# Designing an antibody Fv against an archaeal small nuclear ribonucleoprotein

The target is a small nuclear ribonucleoprotein from Archaea, possibly one domain of the full protein. Its site combines a surface of strands with loops carrying both charged and hydrophobic side chains.

Target sequence: MALRPFDLIHKSLNRVVTVKMKNGASFTGRMLSYDENLNLFLEDARELEVGGREFKSLVLKGGNIVCISPVE

Starting Fv: VH: QVQLQQSGAELARPGASVKLSCKATGYSFYYSFIQWVKQRPGQGMEWIGAIYPFFDIIRYTQKFKGKATLTADKSSSTAFMQLRSLASEDSAVYYCARLKITPGGDYIDYWGQGTTLTVSS VL: QAVVTQESALTTSPGETVTLTCRSSTGAVTRSNQPNWVQEKPDHLFTGLIGGTNNRIPGVPARFSGSLIGDKAALTITGAQTEDEAIYFCALRDDSRYVFGGGTKLTVL

Predicted structure:
Amino acid sequence: MALRPFDLIHKSLNRVVTVKMKNGASFTGRMLSYDENLNLFLEDARELEVGGREFKSLVLKGGNIVCISPVE
Amino acid sequence: QVQLQQSGAELARPGASVKLSCKATGYSFYYSFIQWVKQRPGQGMEWIGAIYPFFDIIRYTQKFKGKATLTADKSSSTAFMQLRSLASEDSAVYYCARLKITPGGDYIDYWGQGTTLTVSS
Amino acid sequence: QAVVTQESALTTSPGETVTLTCRSSTGAVTRSNQPNWVQEKPDHLFTGLIGGTNNRIPGVPARFSGSLIGDKAALTITGAQTEDEAIYFCALRDDSRYVFGGGTKLTVL
Repeated sequence: MALRPFDLIHKSLNRVVTVKMKNGASFTGRMLSYDENLNLFLEDARELEVGGREFKSLVLKGGNIVCISPVE
Repeated sequence: QVQLQQSGAELARPGASVKLSCKATGYSFYYSFIQWVKQRPGQGMEWIGAIYPFFDIIRYTQKFKGKATLTADKSSSTAFMQLRSLASEDSAVYYCARLKITPGGDYIDYWGQGTTLTVSS
Repeated sequence: QAVVTQESALTTSPGETVTLTCRSSTGAVTRSNQPNWVQEKPDHLFTGLIGGTNNRIPGVPARFSGSLIGDKAALTITGAQTEDEAIYFCALRDDSRYVFGGGTKLTVL
């Protein structure tokens, strides 16, 4: 059975994801929701950087996302 | 259980290159930084750099840019550090260590056993 | 570039409370420096103790705690034990890298 792209993202709800942005920045956090444009709401997010910034909540604009990957 | 298994001791001549390895088991290699640290008697501990394997995010201390090159092989869950243009000051014990990123902060939690590099004239 | 400074040596006795400190040449140590504490025992056995200023790494005994005291990061051992005799390193974030202190040799007599 072929998965649609949104099926894979939907399976990541309430799980930790890693997100790469077009500007080169990357983030990790628990994905609480997403919309049709793949705007993501992350909770307890971290910039993927040595000593990177912390965010209690973070919205990532879908138009700036290169890829989303679940984290085990 | 998390383990970082480093390659064995190295003996090298000045001007040569060496590639040290750090094999990770017991956790998801892709989604944590592996950092590298140099220890010499009297010089303390020096942070060399770190790599995040999934995205190849790589950071170096300025002193080690051009000296060290960090890579990772995701299929074997192994991080590598190549040291070039070896000189006597490169003789040291080199450690790999996991840098775990969490909402509560960074944790330098698991360490390899170290690889001794001796550069002889 | 930051220089991270720790006491070179401290001596304590079993059951006593001892505090190791970690300061930065660039200013007061805050949570943004991501203070980490690492223990080195004989045969180059390194174990992470504290990350993110005050968070104990899983499996680390409860007698180890991290904090900020004044302008320094601190590692406190409440009720020191003989097996706590070791070298303790502080690591602080500076830019996108960590800088280690020189380490504190703790002797427990």

The prefixes H: and L: mark the binder's heavy and light chains, each numbered sequentially; unprefixed residues belong to the target. Each mutant is compared with the parent sequence, the best design so far. All structures and changes in binding are computed, not measured.

## Mutant 1

Problem: What does H:Y31H + H:F54E + H:T102G, spanning all three heavy-chain CDRs, do?

Solution: It is predicted to improve binding and becomes the parent sequence. H:F54 packed against S69, whereas glutamate hydrogen-bonds to T18 and S69, plausibly a better match for their hydroxyls. H:H31 keeps tyrosine's contact with V71 but loses its hydrogen bond to S69. H:G102 retains the backbone hydrogen bond to R46, and H:I57 gains contact with L48. This mutant alone cannot apportion the credit.

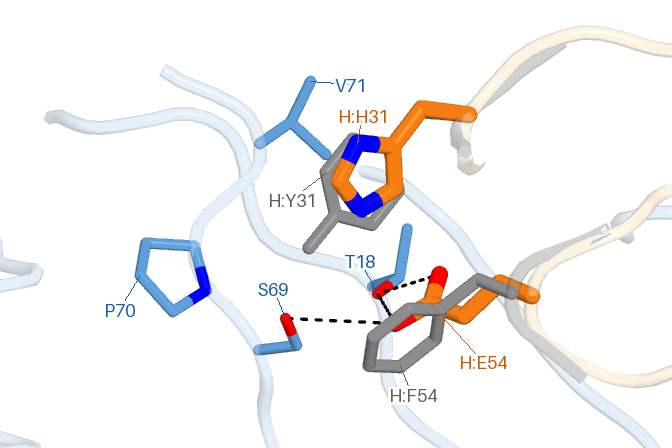
H:Y31H and H:F54E near T18, S69 and V71, with old side chains gray, new ones orange and target residues blue. Throughout, dashed lines are the polar contacts of just the one model drawn; the text goes by what most predictions agree on, which may be fewer bonds.

## Mutant 2

Problem: How does H:Y52M + L:R97I, in CDR-H2 and CDR-L3, affect binding?

Solution: The pair is predicted to weaken binding and is discarded. H:Y52 lay against L48, while L:R97 only grazed V50. Flexible methionine may replace the ring poorly, but the mutant cannot be placed reliably and either mutation could be responsible.

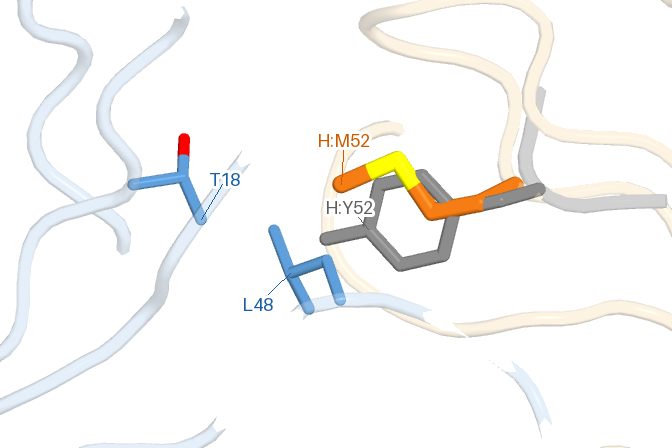
H:Y52M beside T18 and L48.

## Mutant 3

Problem: What follows from adding a hydroxyl in CDR-H1 with H:F33Y?

Solution: The mutation is predicted to be neutral, so phenylalanine stays. Tyrosine still touches L48 and V50 and adds a hydrogen bond to the L48 backbone. However, it gives up packing on E49, and framework residue H:W47 loses V50. The gain and losses may cancel.

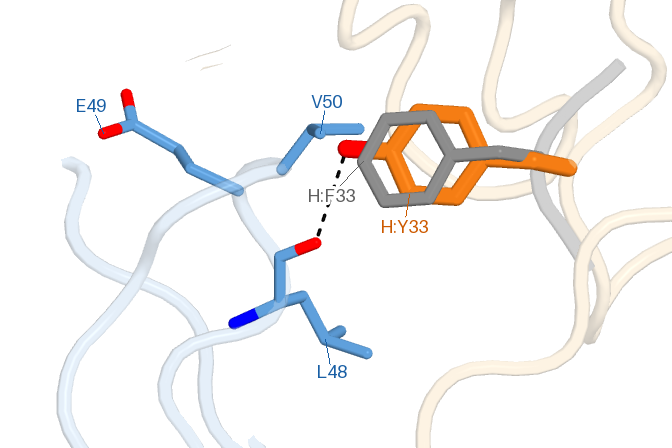
H:F33Y with L48, E49 and V50.

## Mutant 4

Problem: What happens when H:H31Y restores the original CDR-H1 residue?

Solution: The reversion is predicted to impair binding, and histidine is kept. Both rings contact V71, but with tyrosine, H:E54 loses its hydrogen bond to T18. The smaller histidine may leave the glutamate better positioned.

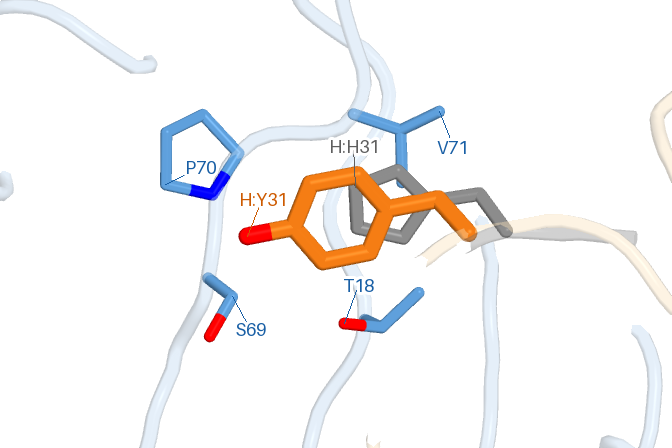
H:H31Y near T18, S69 and V71.

## Mutant 5

Problem: What is the effect of trimming a CDR-H3 side chain with H:I101V?

Solution: This mutant is predicted to bind more tightly and is the new parent sequence. Valine packs against R46 just as isoleucine did. The contacts do not explain the gain, though one less carbon might ease the fit.

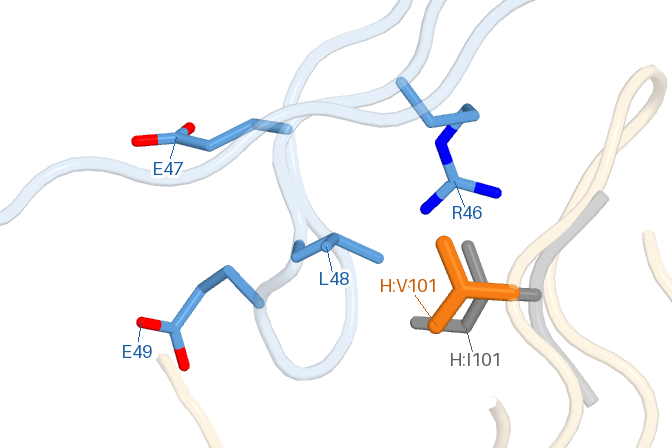
H:I101V alongside R46 to E49.

## Mutant 6

Problem: How does H:E54I + H:D106N, removing acids from CDR-H2 and CDR-H3, fare?

Solution: It is predicted to be deleterious and is dropped. Isoleucine cannot make glutamate's hydrogen bonds to T18 and S69, and merely brushes S69. Asparagine reduces the R46 salt bridge to packing and shifts a hydrogen bond from the G51 backbone to that of G52. H:G105 also loses its backbone bond to R46. New contacts, from H:H31 to S69 and from H:P103 to V16 and G29, apparently fail to compensate. Either acid, or both, may matter.

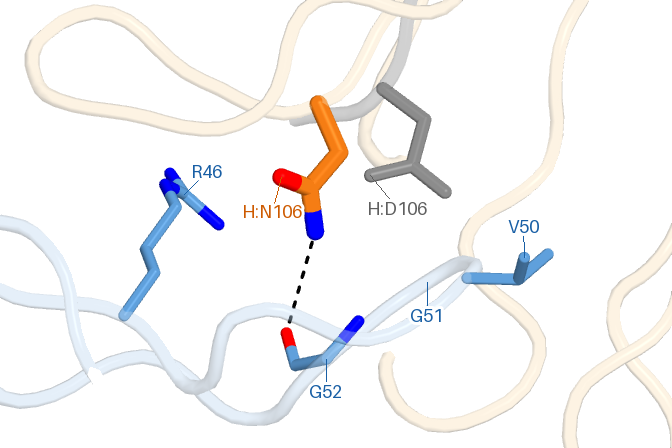
H:D106N with R46, G51 and G52.

## Mutant 7

Problem: What comes of H:Y52W + H:R59G + L:Y98L, in CDR-H2 and CDR-L3?

Solution: Binding is predicted to weaken sharply, and the parent sequence stands. H:Y52 contacted L48, H:R59 formed a salt bridge with E49, and L:Y98 rested on V50. Glycine cannot supply that charge pair, and the other mutations reshape hydrophobic contacts. With no dependable model of the complex, their effects cannot be separated.

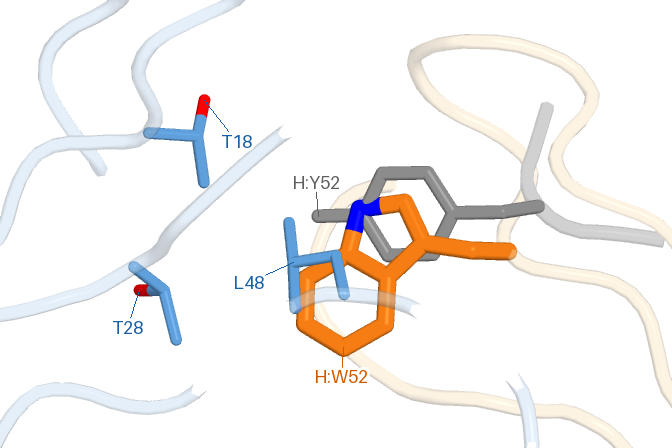
H:Y52W near T18, T28 and L48.

## Mutant 8

Problem: What does a large ring in CDR-H3, H:G102Y, do?

Solution: It is predicted to impair binding, so glycine remains. The backbone hydrogen bond to R46 survives, and the ring finds no new partner. The contacts leave the loss unexplained; the loop may prefer glycine's flexibility.

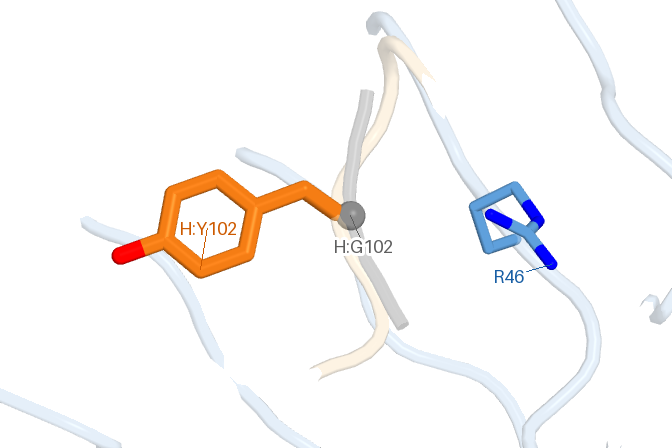
H:G102Y beside R46.

## Mutant 9

Problem: How does H:F33W + L:S96N, enlarging residues in CDR-H1 and CDR-L3, affect binding?

Solution: The mutant is predicted to bind much more weakly and is set aside. Tryptophan keeps E49 and V50 but loses L48, perhaps because it is too bulky to sit as phenylalanine does. Asparagine touches E49 without serine's hydrogen bond. Both changes could contribute.

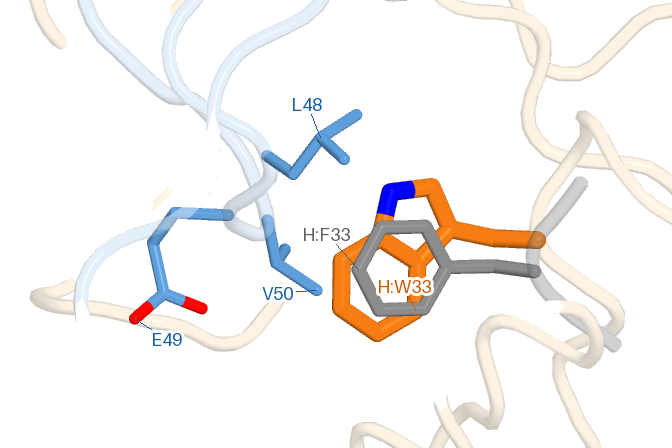
H:F33W with L48, E49 and V50.

## Mutant 10

Problem: What is the effect of H:K100A in CDR-H3?

Solution: It is predicted to be deleterious, and lysine is retained. Neither residue makes a lasting contact with the target, so the interface offers no direct explanation. Lysine might help through loop shape or overall charge.

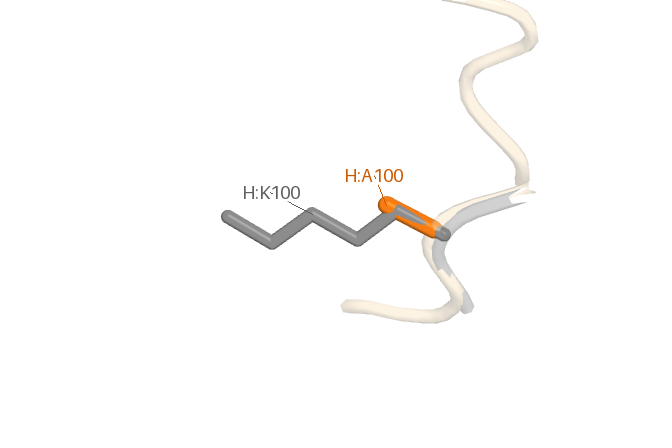
H:K100A, with no target residue close enough to draw.

## Mutant 11

Problem: What happens when H:L99V shortens a CDR-H3 side chain?

Solution: The change is predicted to impair binding severely and is not kept. Leucine packed against V50. Valine is shorter and branches nearer the backbone, so it may not reach, although the mutant's placement is too uncertain to tell.

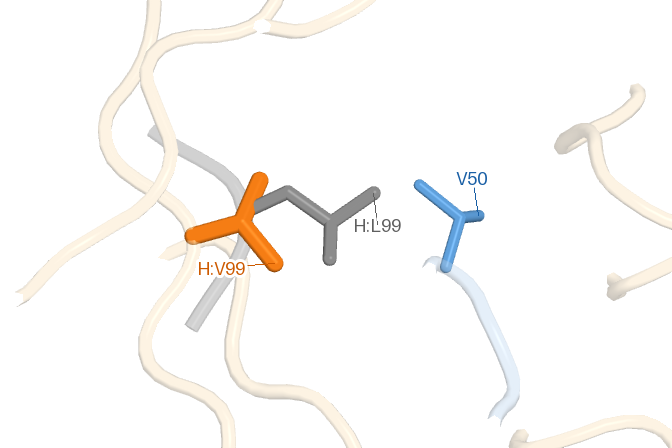
H:L99V next to V50.

## Mutant 12

Problem: How does H:H31I + H:F55S, in CDR-H1 and CDR-H2, fare?

Solution: It is predicted to weaken binding greatly and is discarded. H:H31 touched V71, while H:F55 spread across T18, K20, S26, L48 and C67. Small, polar serine is unlikely to cover that surface, making it the likelier cause, but it is not tested alone and no trustworthy arrangement emerges.

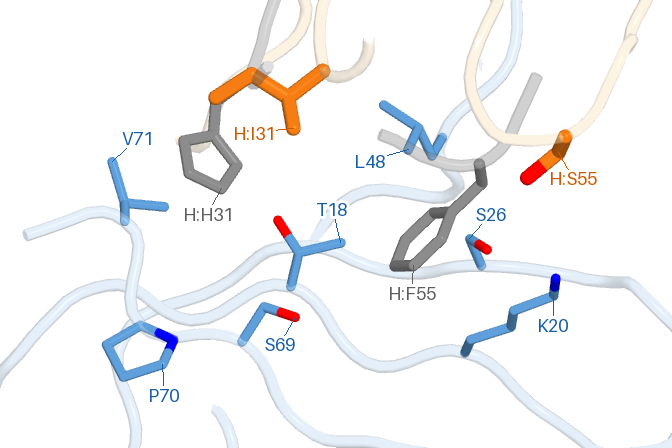
H:F55S and H:H31I near T18, K20, S26, L48 and V71.

## Mutant 13

Problem: What does a small amide in CDR-H1, H:F33N, do?

Solution: This mutation is predicted to be strongly deleterious, so phenylalanine stays. Its ring lay across L48, E49 and V50. The mutant's binding mode is unresolved, but the result suggests that this hydrophobic stretch needs an aromatic face.

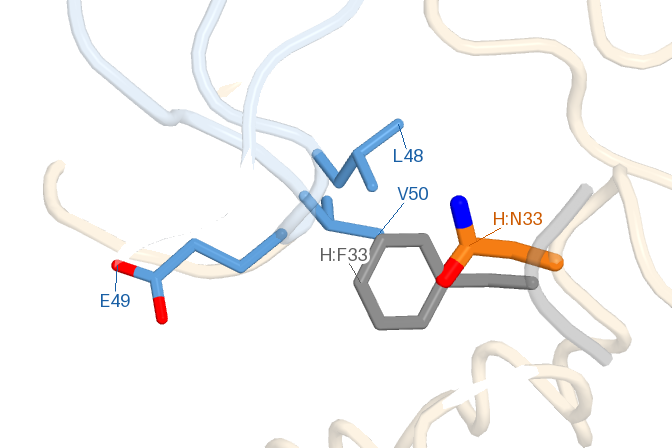
H:F33N with L48, E49 and V50.

## Mutant 14

Problem: What follows from H:Y52R + H:G104S, in CDR-H2 and CDR-H3?

Solution: The mutant is predicted to bind far more weakly and is dropped. H:Y52 contacted L48, and H:G104 lightly touched E54. Arginine may suit the leucine poorly, or serine may constrain the loop; the modelled complex is too uncertain to decide.

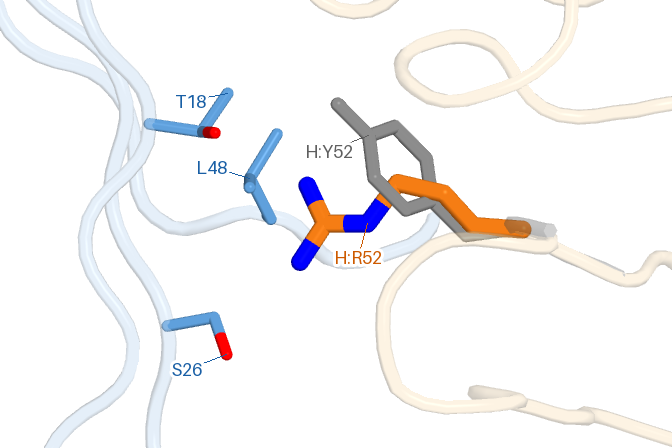
H:Y52R near T18, S26 and L48, with the mutant laid onto the earlier design's pose.

## Mutant 15

Problem: How does H:H31V + H:I57H, in CDR-H1 and CDR-H2, affect binding?

Solution: It is predicted to impair binding heavily, leaving the parent sequence in place. H:H31 packed on V71 and H:I57 on L48. Valine removes a ring, and histidine brings polarity to a hydrophobic contact. Either could be costly, and the mutant has no reliable docked position.

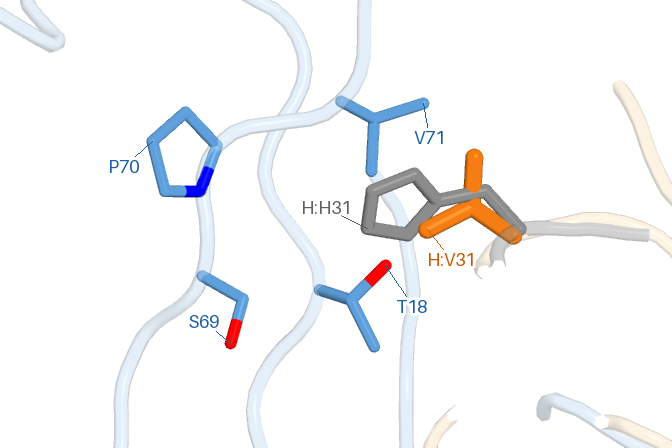
H:H31V near T18, S69 and V71.

## Mutant 16

Problem: What comes of L:Q34H + L:R93V, in CDR-L1 and CDR-L3?

Solution: The pair is predicted to strengthen binding and is carried forward. L:Q34 only skimmed G51 and E54, whereas histidine packs on G51 and hydrogen-bonds to the G51 and G52 backbone. Valine keeps arginine's packing on G51 but not its hydrogen bond. H:V101 gains contact with L48, and L:S96 packs on E49. Glycines leave their backbone accessible, and the smaller valine may give histidine room to reach it, though neither mutation is tested alone.

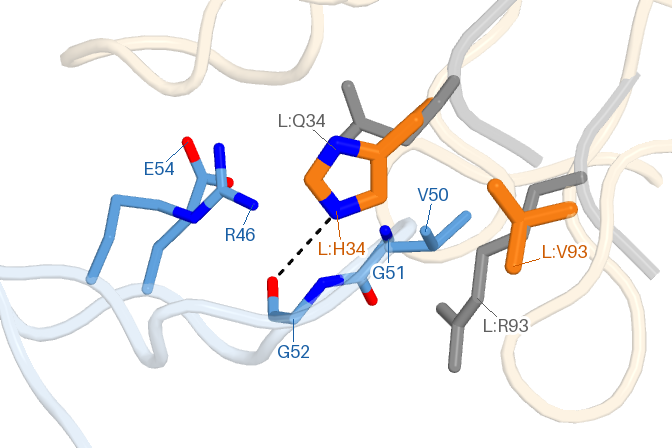
L:Q34H and L:R93V near G51, G52 and E54.

## Mutant 17

Problem: What does H:F33Y do in this new parent sequence?

Solution: It is again predicted to be neutral and is not adopted. Tyrosine trades packing on E49 for a hydrogen bond to the L48 backbone. Meanwhile, H:W47 loses V50, H:R59 loses packing on E49, and H:P103 loses D44, which may offset the new bond.

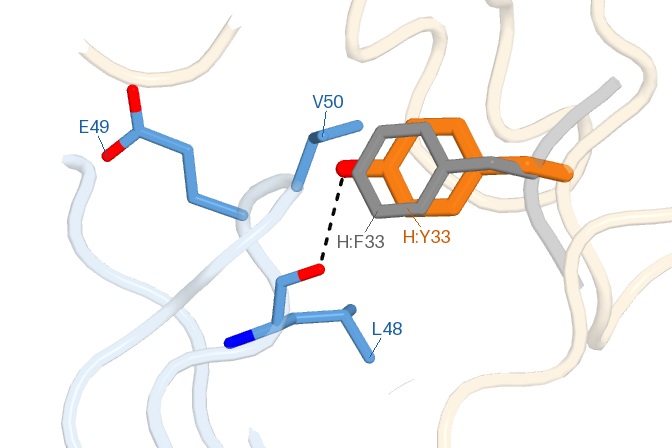
H:F33Y beside L48, E49 and V50.

## The final design

The best design is mutant 16, carrying H:Y31H + H:F54E + H:I101V + H:T102G + L:Q34H + L:R93V. It is predicted to bind much more tightly than the starting Fv, with moderate confidence in the modelled interface.

Final Fv: VH: QVQLQQSGAELARPGASVKLSCKATGYSFYHSFIQWVKQRPGQGMEWIGAIYPEFDIIRYTQKFKGKATLTADKSSSTAFMQLRSLASEDSAVYYCARLKVGPGGDYIDYWGQGTTLTVSS VL: QAVVTQESALTTSPGETVTLTCRSSTGAVTRSNHPNWVQEKPDHLFTGLIGGTNNRIPGVPARFSGSLIGDKAALTITGAQTEDEAIYFCALVDDSRYVFGGGTKLTVL

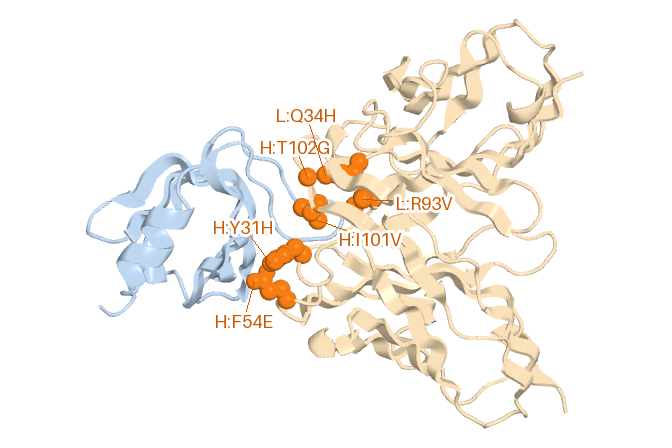
The whole final complex, with the target pale blue, the binder pale orange and side chains that differ from the start as orange spheres.

## What this target wants

The predictions favor hydrophobic cover for L48 and V50: phenylalanine or tyrosine at H:33 and leucine at H:99, supported by H:W47, H:Y52, H:I57 and L:Y98. Valine is preferred to isoleucine at H:101. On the strands, H:F55 supplies broad aromatic contact and H:E54 pairs with the T18 and S69 hydroxyls, with histidine favored over tyrosine at H:31.

The favored design also matches the loop charges, placing H:D106 against R46, H:R59 against E49 and L:R31 against E54. Glycines in CDR-H3 offer backbone hydrogen bonds to R46 and E54, while L:H34, alongside L:V93, engages the G51 and G52 backbone.

The predictions argue against asparagine at H:33, valine at H:99, tyrosine at H:102 and alanine at H:100. Replacing H:Y52, H:F55, H:I57 or the charged partners also looks risky, although that evidence comes only from combined mutations.